# A minibinder for a cyanobacterial DUF86 protein

The target was a DUF86 domain-containing protein from Cyanophyceae.

Target sequence: MSRVNPAIVMAKLAYMKQYLLDLIRFKDISLEDYLNSDNHYVVERLLQLIADVQTDVNRHLIKGLGGVQPRENAETAIVINSLGVIEIGLAQKMSASIGLRNVIVHLYDELNPEIVHGAISKTITDYAQYQRQILNYLDALEKNNDA

Starting binder sequence: GEEERQNLKEEALYIVAVMKEHRVNLKDVDAMRRAFERQAAESEGLLRRAFARWADLLEKPEGVEIMREAVRVFFPD

A model of the two together, with the target as the first chain:
Amino acid sequence: MSRVNPAIVMAKLAYMKQYLLDLIRFKDISLEDYLNSDNHYVVERLLQLIADVQTDVNRHLIKGLGGVQPRENAETAIVINSLGVIEIGLAQKMSASIGLRNVIVHLYDELNPEIVHGAISKTITDYAQYQRQILNYLDALEKNNDA
Amino acid sequence: GEEERQNLKEEALYIVAVMKEHRVNLKDVDAMRRAFERQAAESEGLLRRAFARWADLLEKPEGVEIMREAVRVFFPD
């Protein structure tokens, strides 16, 4: 029997969606405008916030499904794939997103701003897939618990 | 119960985030109810059931109160 509360996960996804909506404002920003303003700080913060919500969702699911918590946050996406929550291709993209968040937070002097700029559209697309696959998984859990 | 009410509020947060994305007037209960009905028709599974349930809940004072609380999380004024 699963100990996952879908409402709690949905509330976390709500915050993720808010950050994604803020990120969309930068979807078509040129690299020049991105670098010549404070916009890069806003984008960096949003990517960090989005990845941190993902980690929180992943760890919540791992706990509720009886999985083993990995030491590294980027591995949480791989663990939920092994638990059947998301597809392996998406899991790799989600792990890479947390990896980029770690560079932003811990290795800022080594950060390539072109990689962060290029990540804007990728993040919007990949996290829409993440939300869809998480919600589909929650639906499957609800049906099985009701059976 | 308090646990059921909290679960409804948490679910409502996701509903509000979707309504913000679609630029629905969150101060107009009838506009929200109609938007929930549209989203239920366009959704499947858990989301379809959640939107349909909230369209029904907005016909009751307790449901409106919970939705207002969720709206205030993202729109405190």

Every structure here was computed, and every effect on binding comes from a calculated interface score rather than an experiment.

## Charged and small side chains on helices 1 and 3

The first variant, Arg49Val on binder helix 3, was computed to be strongly unfavorable. Arg49 had formed salt bridges with the target's Asp139 and Glu142, and with valine the binder could not be placed reliably. A short, neutral side chain cannot pair with carboxylates, which suggests that these bridges helped anchor the complex.

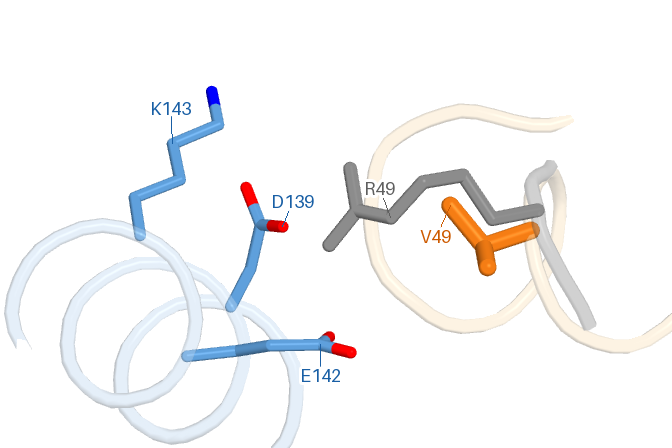
Arg49Val overlaid on the earlier design's pose near target Asp139, Glu142 and Lys143, with the old side chain gray, the new one orange and target residues blue. Here and below, any dashes link polar atoms that lie close in one sampled model; the text goes by what most predictions agree on, which may be fewer bonds.

Ala17Asn, on binder helix 1, was far inferior by the score. The alanine had rested against the target's Ala14 and Lys17, whereas the variant had no dependable binding pose. There may have been too little room for anything much larger than a methyl group.

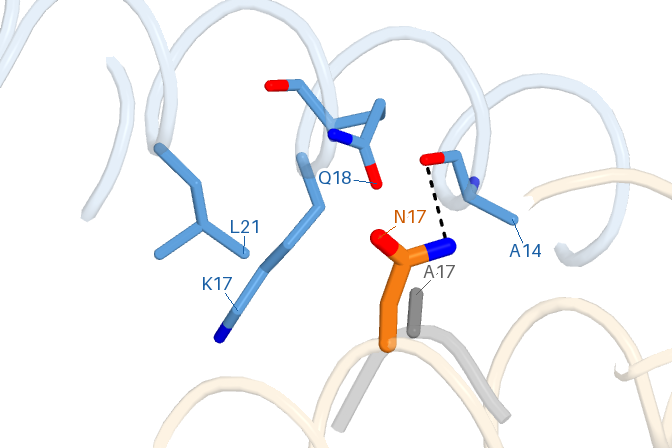
Ala17Asn beside target Ala14, Lys17, Gln18 and Leu21.

Lys20Arg on helix 1 and Leu47Pro on helix 3 were together computed to be highly unfavorable. Lys20 had hydrogen-bonded to target Gln18 and lain against Gln18 and Leu21, while Leu47 had touched target Leu135. The variant's position on the target was uncertain. Proline tends to disrupt helices, making it a plausible cause, but the two swaps were not separated.

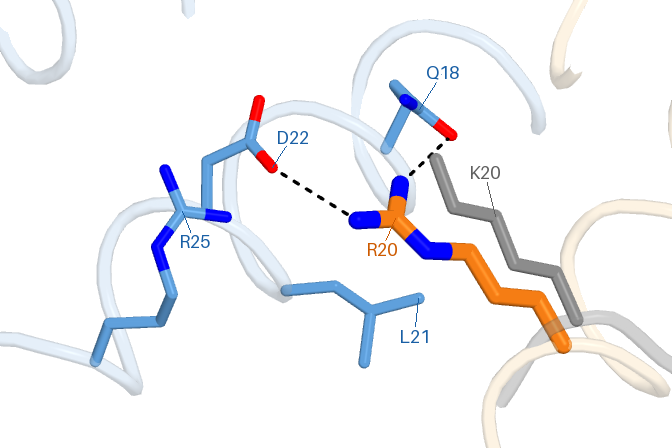
Lys20Arg with target Gln18, Leu21, Asp22 and Arg25.

By the score, Glu10Ala on helix 1 was inferior to the running best, which was still the starting design. Glutamate had spanned the target's Ala7, Ile8 and Ala11, but alanine reached only Ala7. Even a charged side chain has methylene groups that can cover a nonpolar patch, and losing that cover probably explained the decline.

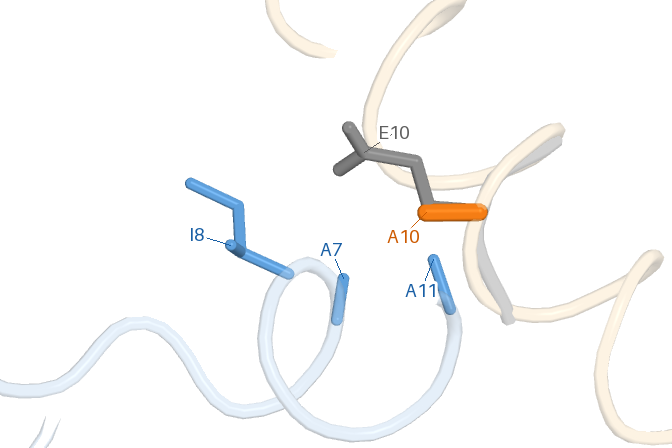
Glu10Ala opposite target Ala7, Ile8 and Ala11.

Reversing a charge with Lys20Glu was computed to be very unfavorable. Lysine's contacts with target Gln18 and Leu21 gave way to a complex with no well-defined arrangement. Glutamate is shorter and cannot donate the hydrogen bond that lysine had offered Gln18. Its negative charge may also have been poorly suited to the nearby target Asp22.

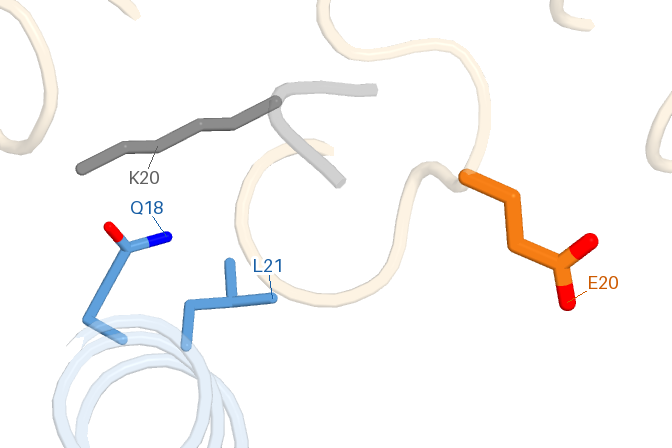
Lys20Glu overlaid on the earlier design's pose, with target Gln18 and Leu21.

Glu10Arg was superior by the score and became the running best. Arginine lay across the same target residues as glutamate had: Ala7, Ile8 and Ala11. Its longer chain may have covered them more fully, or its positive charge may have suited the surroundings, but the contacts alone did not explain the gain.

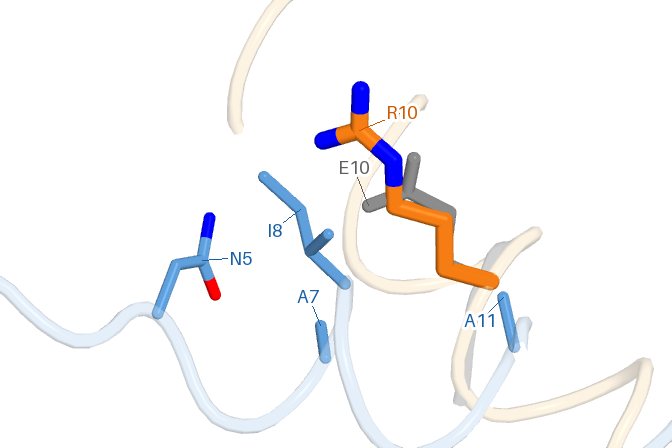
Glu10Arg alongside target Asn5, Ala7, Ile8 and Ala11.

## Around the target's Lys17 and Leu21

On the binder now carrying Arg10, the helix 1 swap Glu21Phe was computed to be strongly unfavorable. Glu21 had made a salt bridge with target Lys17 while leaning on Leu21. Phenylalanine lost the bridge and only grazed the leucine. A new contact between binder Val73 and target Tyr15 apparently did not make up for this.

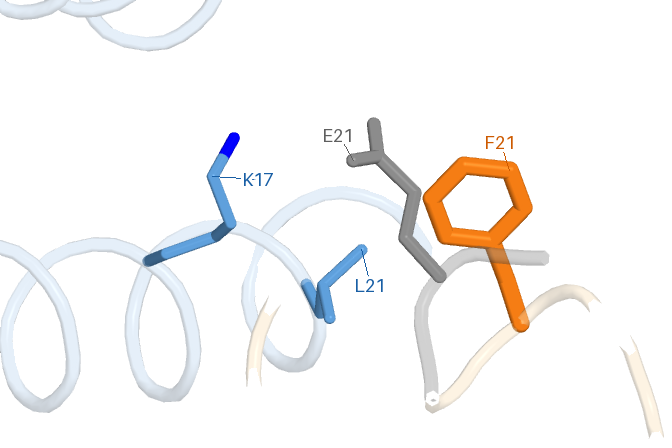
Glu21Phe facing target Lys17 and Leu21.

The score placed Ala17Lys far below the running best. The new lysine kept alanine's contacts with target Ala14 and Lys17 and added packing and a hydrogen bond with Gln18, but binder Phe74 lost its own contact with Gln18. Taken with the asparagine variant, this suggested a tight site where a larger residue disturbs its neighbors, even while adding contacts.

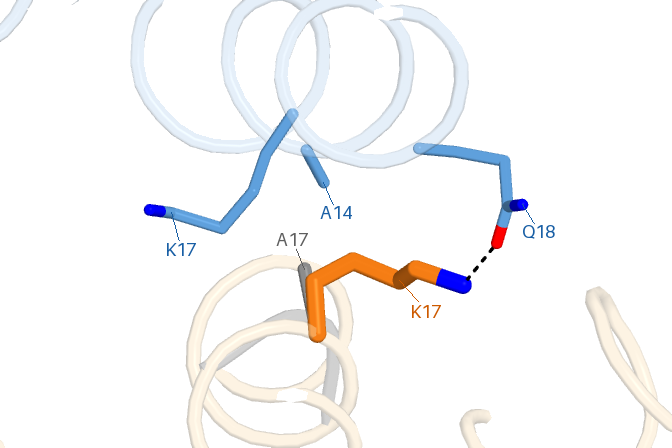
Ala17Lys among target Ala14, Lys17 and Gln18.

Glu21Lys was computed to be unfavorable. The salt bridge to target Lys17 and the packing on Leu21 both vanished, leaving the new lysine without a lasting partner, and binder Leu47 also came away from target Leu135. Replacing an attractive charge pair with two positive groups was a likely reason.

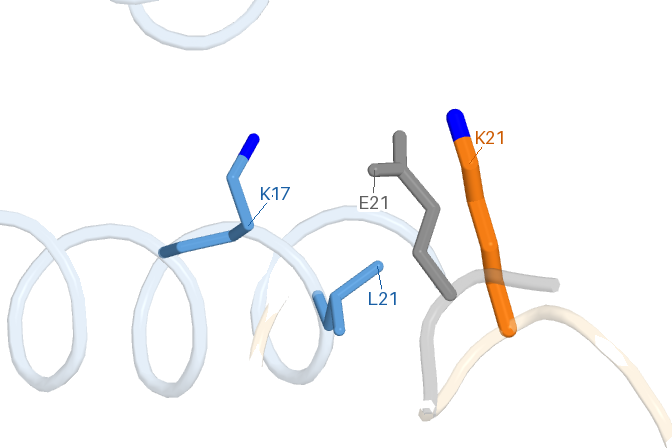
Glu21Lys near target Lys17 and Leu21.

With Glu21Tyr, the design was much inferior by the score. Tyrosine did pack against target Leu21, as glutamate had, but it made no bridge to Lys17. All three replacements at this position had removed the negative charge and all had fared worse, so the salt bridge appeared to be the feature that mattered.

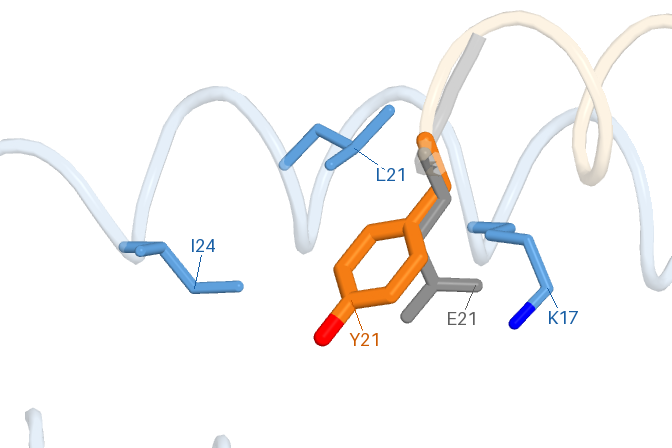
Glu21Tyr with target Lys17, Leu21 and Ile24.

## The nonpolar surface around the target's Met10

Combining Glu11Lys on helix 1 with Leu46Asn on helix 3 was computed to be highly unfavorable. Both original residues had touched target Met10. Leu46 had also packed against Leu138 and Asp139, with a backbone hydrogen bond to the latter. No reliable pose emerged for the variant. Polar asparagine seems a poor match for methionine and leucine, although the charge reversal could also have contributed.

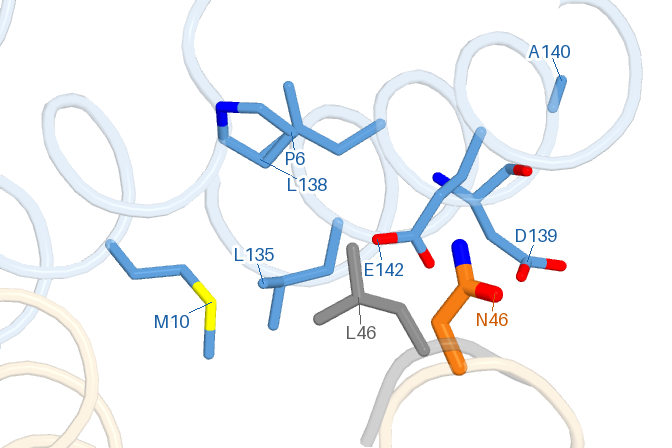
Leu46Asn overlaid on the earlier design's pose, with target residues including Met10, Leu138 and Asp139.

Arg10Gly was far inferior by the score. Where arginine had covered target Ala7, Ile8 and Ala11, glycine merely brushed Ala7, Met10 and Ala11. Elsewhere, binder Lys20 gained packing on target Gln18 and binder Val73 on Tyr15, while binder Leu47 lost Leu135. Removing the side chain probably uncovered the patch, and glycine's flexibility may also have loosened helix 1.

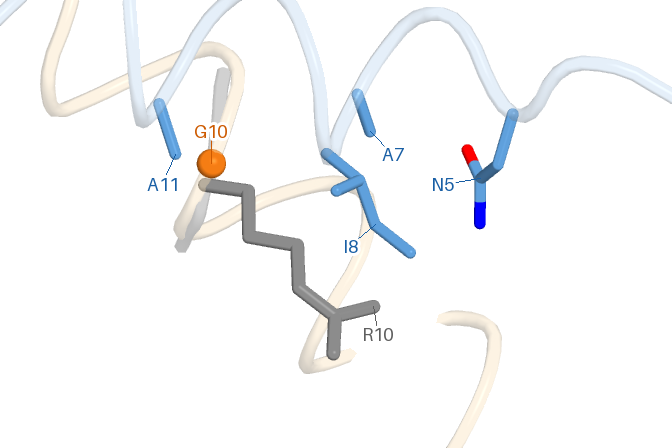
Arg10Gly next to target Asn5, Ala7, Ile8 and Ala11.

Phe36Leu on helix 2 and Ala50Val on helix 3 were jointly computed to be favorable, and both entered the running best. Position 36 had no persistent target contact before or after. Position 50 had none as alanine, but valine reached target Met10. Binder Glu11 and Leu46 lost their contacts with that methionine, and binder Ala17 gained one with target Gln18.

Valine's extra nonpolar bulk would suit methionine, while Leu36 could have adjusted the binder's internal packing. Neither swap was tested alone, so the gain belonged to the pair.

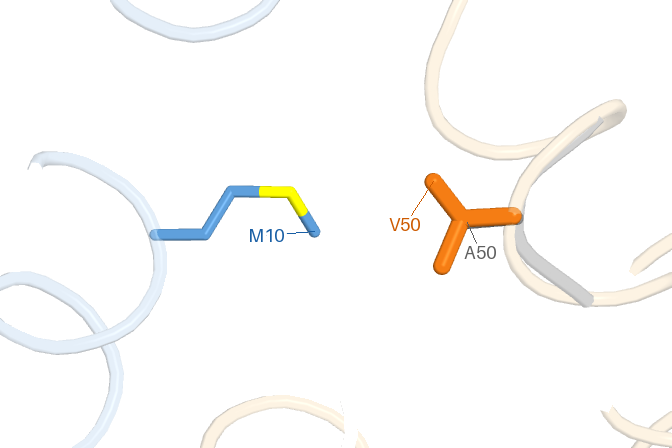
Ala50Val beside target Met10.

Against this running best, which carried Arg10, Leu36 and Val50, Arg10Val was greatly inferior by the score. Valine retained target Ala7 and Ala11 but missed Ile8. Like alanine and glycine, it fell short of a residue that both glutamate and arginine had reached, suggesting that length mattered more here than hydrophobicity.

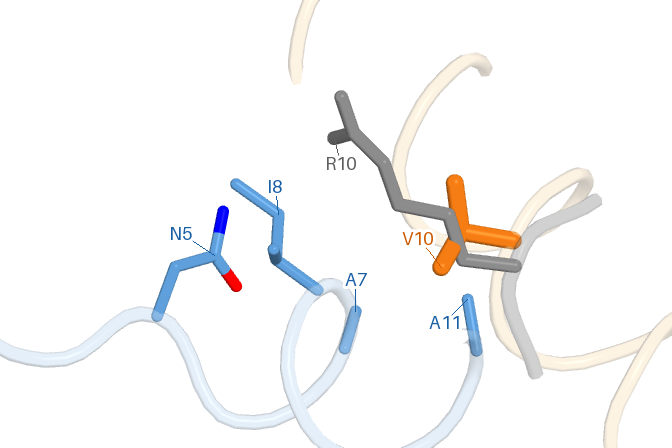
Arg10Val opposite target Asn5, Ala7, Ile8 and Ala11.

## Helix 4 and the target's Tyr15 and Gln18

Leu46Gln on helix 3, paired with Val73Ile on helix 4, was computed to be very unfavorable. Glutamine preserved the packing and backbone hydrogen bond with target Asp139 but lost leucine's contact with Leu138. Position 73 only skimmed target Tyr15 with either side chain. The lost nonpolar contact was the more visible explanation, consistent with the earlier Asn46 variant, though both results involved a second swap.

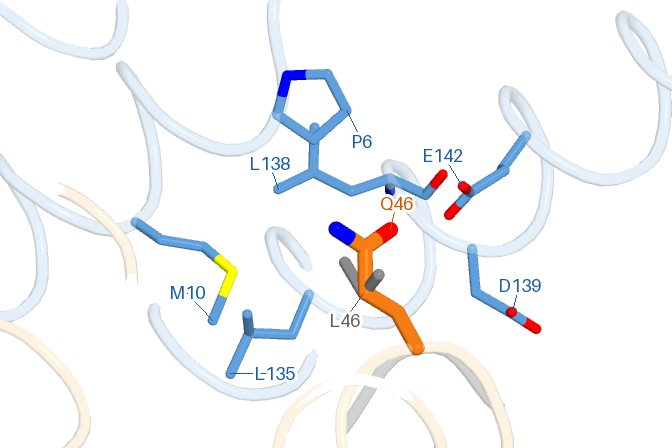
Leu46Gln with target residues including Met10, Leu138 and Asp139.

The variant carrying Arg10Ile and the helix 4 swap Phe74Thr was far inferior by the score. Arg10 had covered target Ala7, Ile8 and Ala11, and Phe74 had lain against target Ala14, Tyr15 and Gln18. With both replaced by shorter, branched residues, the pose became uncertain. Either loss might have been enough, and their shares could not be told apart.

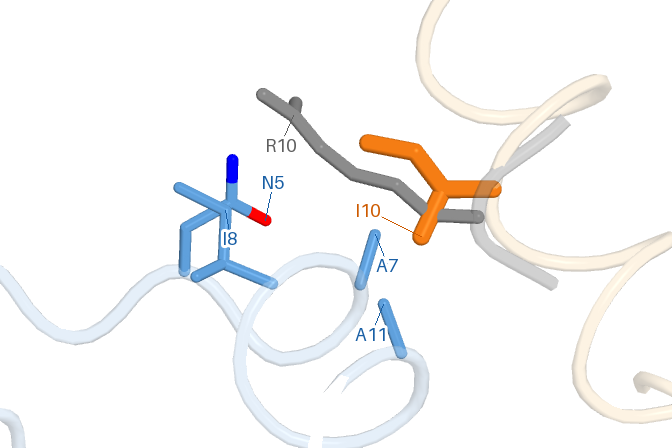
Arg10Ile near target Asn5, Ala7, Ile8 and Ala11.

Phe75Ile, in the loop after helix 4, was computed to be roughly neutral and was not carried forward. Phenylalanine had made only glancing contact with target Gln18, and isoleucine made no consistent contact. Binder Lys20 meanwhile shifted its packing from target Leu21 to Gln18. Position 75 seemed peripheral enough to tolerate this exchange of nonpolar residues.

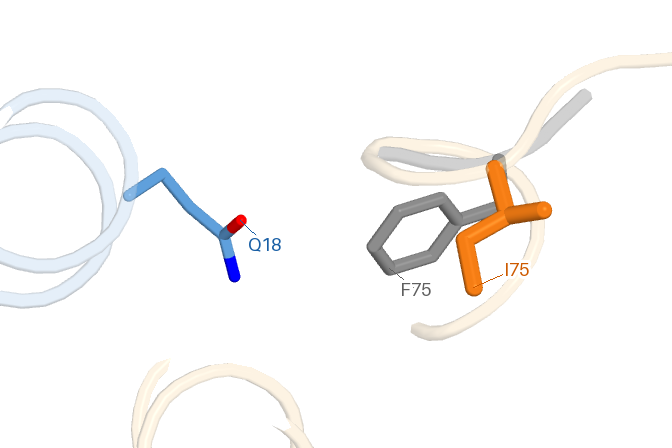
Phe75Ile beside target Gln18.

Asn7Ala on helix 1 and Phe74Leu on helix 4 were together computed to be strongly unfavorable. Binder Asn7 had hydrogen-bonded to target Asn5 and packed on target Ala7; its replacement lost the bond and scarcely met that alanine. Leu74 kept target Tyr15 and Gln18 and added a backbone hydrogen bond to Gln18, but lost Ala14.

Binder Glu21 gained packing on target Lys17 and binder Phe75 on Gln18, while binder Ala17 lost Gln18. The missing bond to Asn5, the smaller residue at position 74, or both could have accounted for the decline.

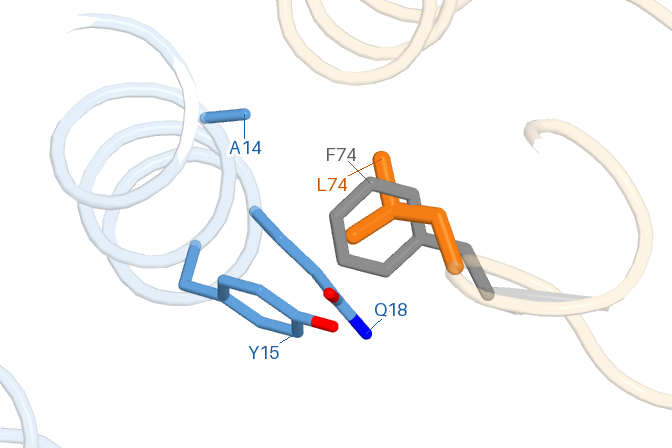
Phe74Leu with target Ala14, Tyr15 and Gln18.

## The complex as a whole

The best design overall carried Glu10Arg, Phe36Leu and Ala50Val. It was far superior to the starting design by the score, and its interface was predicted with confidence.

Final binder sequence: GEEERQNLKREALYIVAVMKEHRVNLKDVDAMRRALERQAAESEGLLRRVFARWADLLEKPEGVEIMREAVRVFFPD

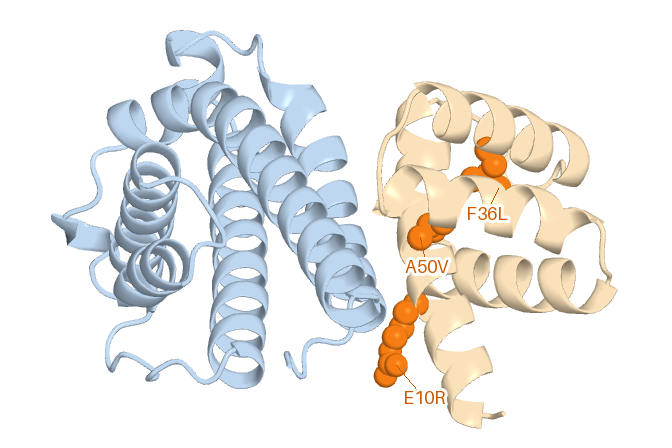
The whole final complex, with the target pale blue, the binder pale orange and side chains that differ from the start as orange spheres.

## What the target wants from a binder

The predictions favored two charge pairings: an arginine at binder position 49 for target Asp139 and Glu142, and a glutamate at position 21 for target Lys17. Between them, position 10 did best with a long side chain across target Ala7, Ile8 and Ala11, preferably arginine. Position 17 did best as a small alanine against target Ala14, and position 20 as lysine beside target Gln18 and Leu21.

Evidence from paired swaps was less direct. It favored Val50 against target Met10, accompanied by Leu36, and supported keeping binder Leu46 and Leu47 against target Leu138 and Leu135. It also supported binder Phe74 over target Ala14, Tyr15 and Gln18, and binder Asn7 as a hydrogen-bond partner for target Asn5. Binder Tyr14, which lay across target Met10, Leu13, Ala14 and Lys17, and binder Val18, which touched Lys17, were part of the interface but were never varied.

The predictions argued against removing either charge pairing, shortening position 10, enlarging position 17 or making position 20 acidic. More tentatively, they disfavored polar residues at position 46, proline at position 47 and smaller side chains at position 74.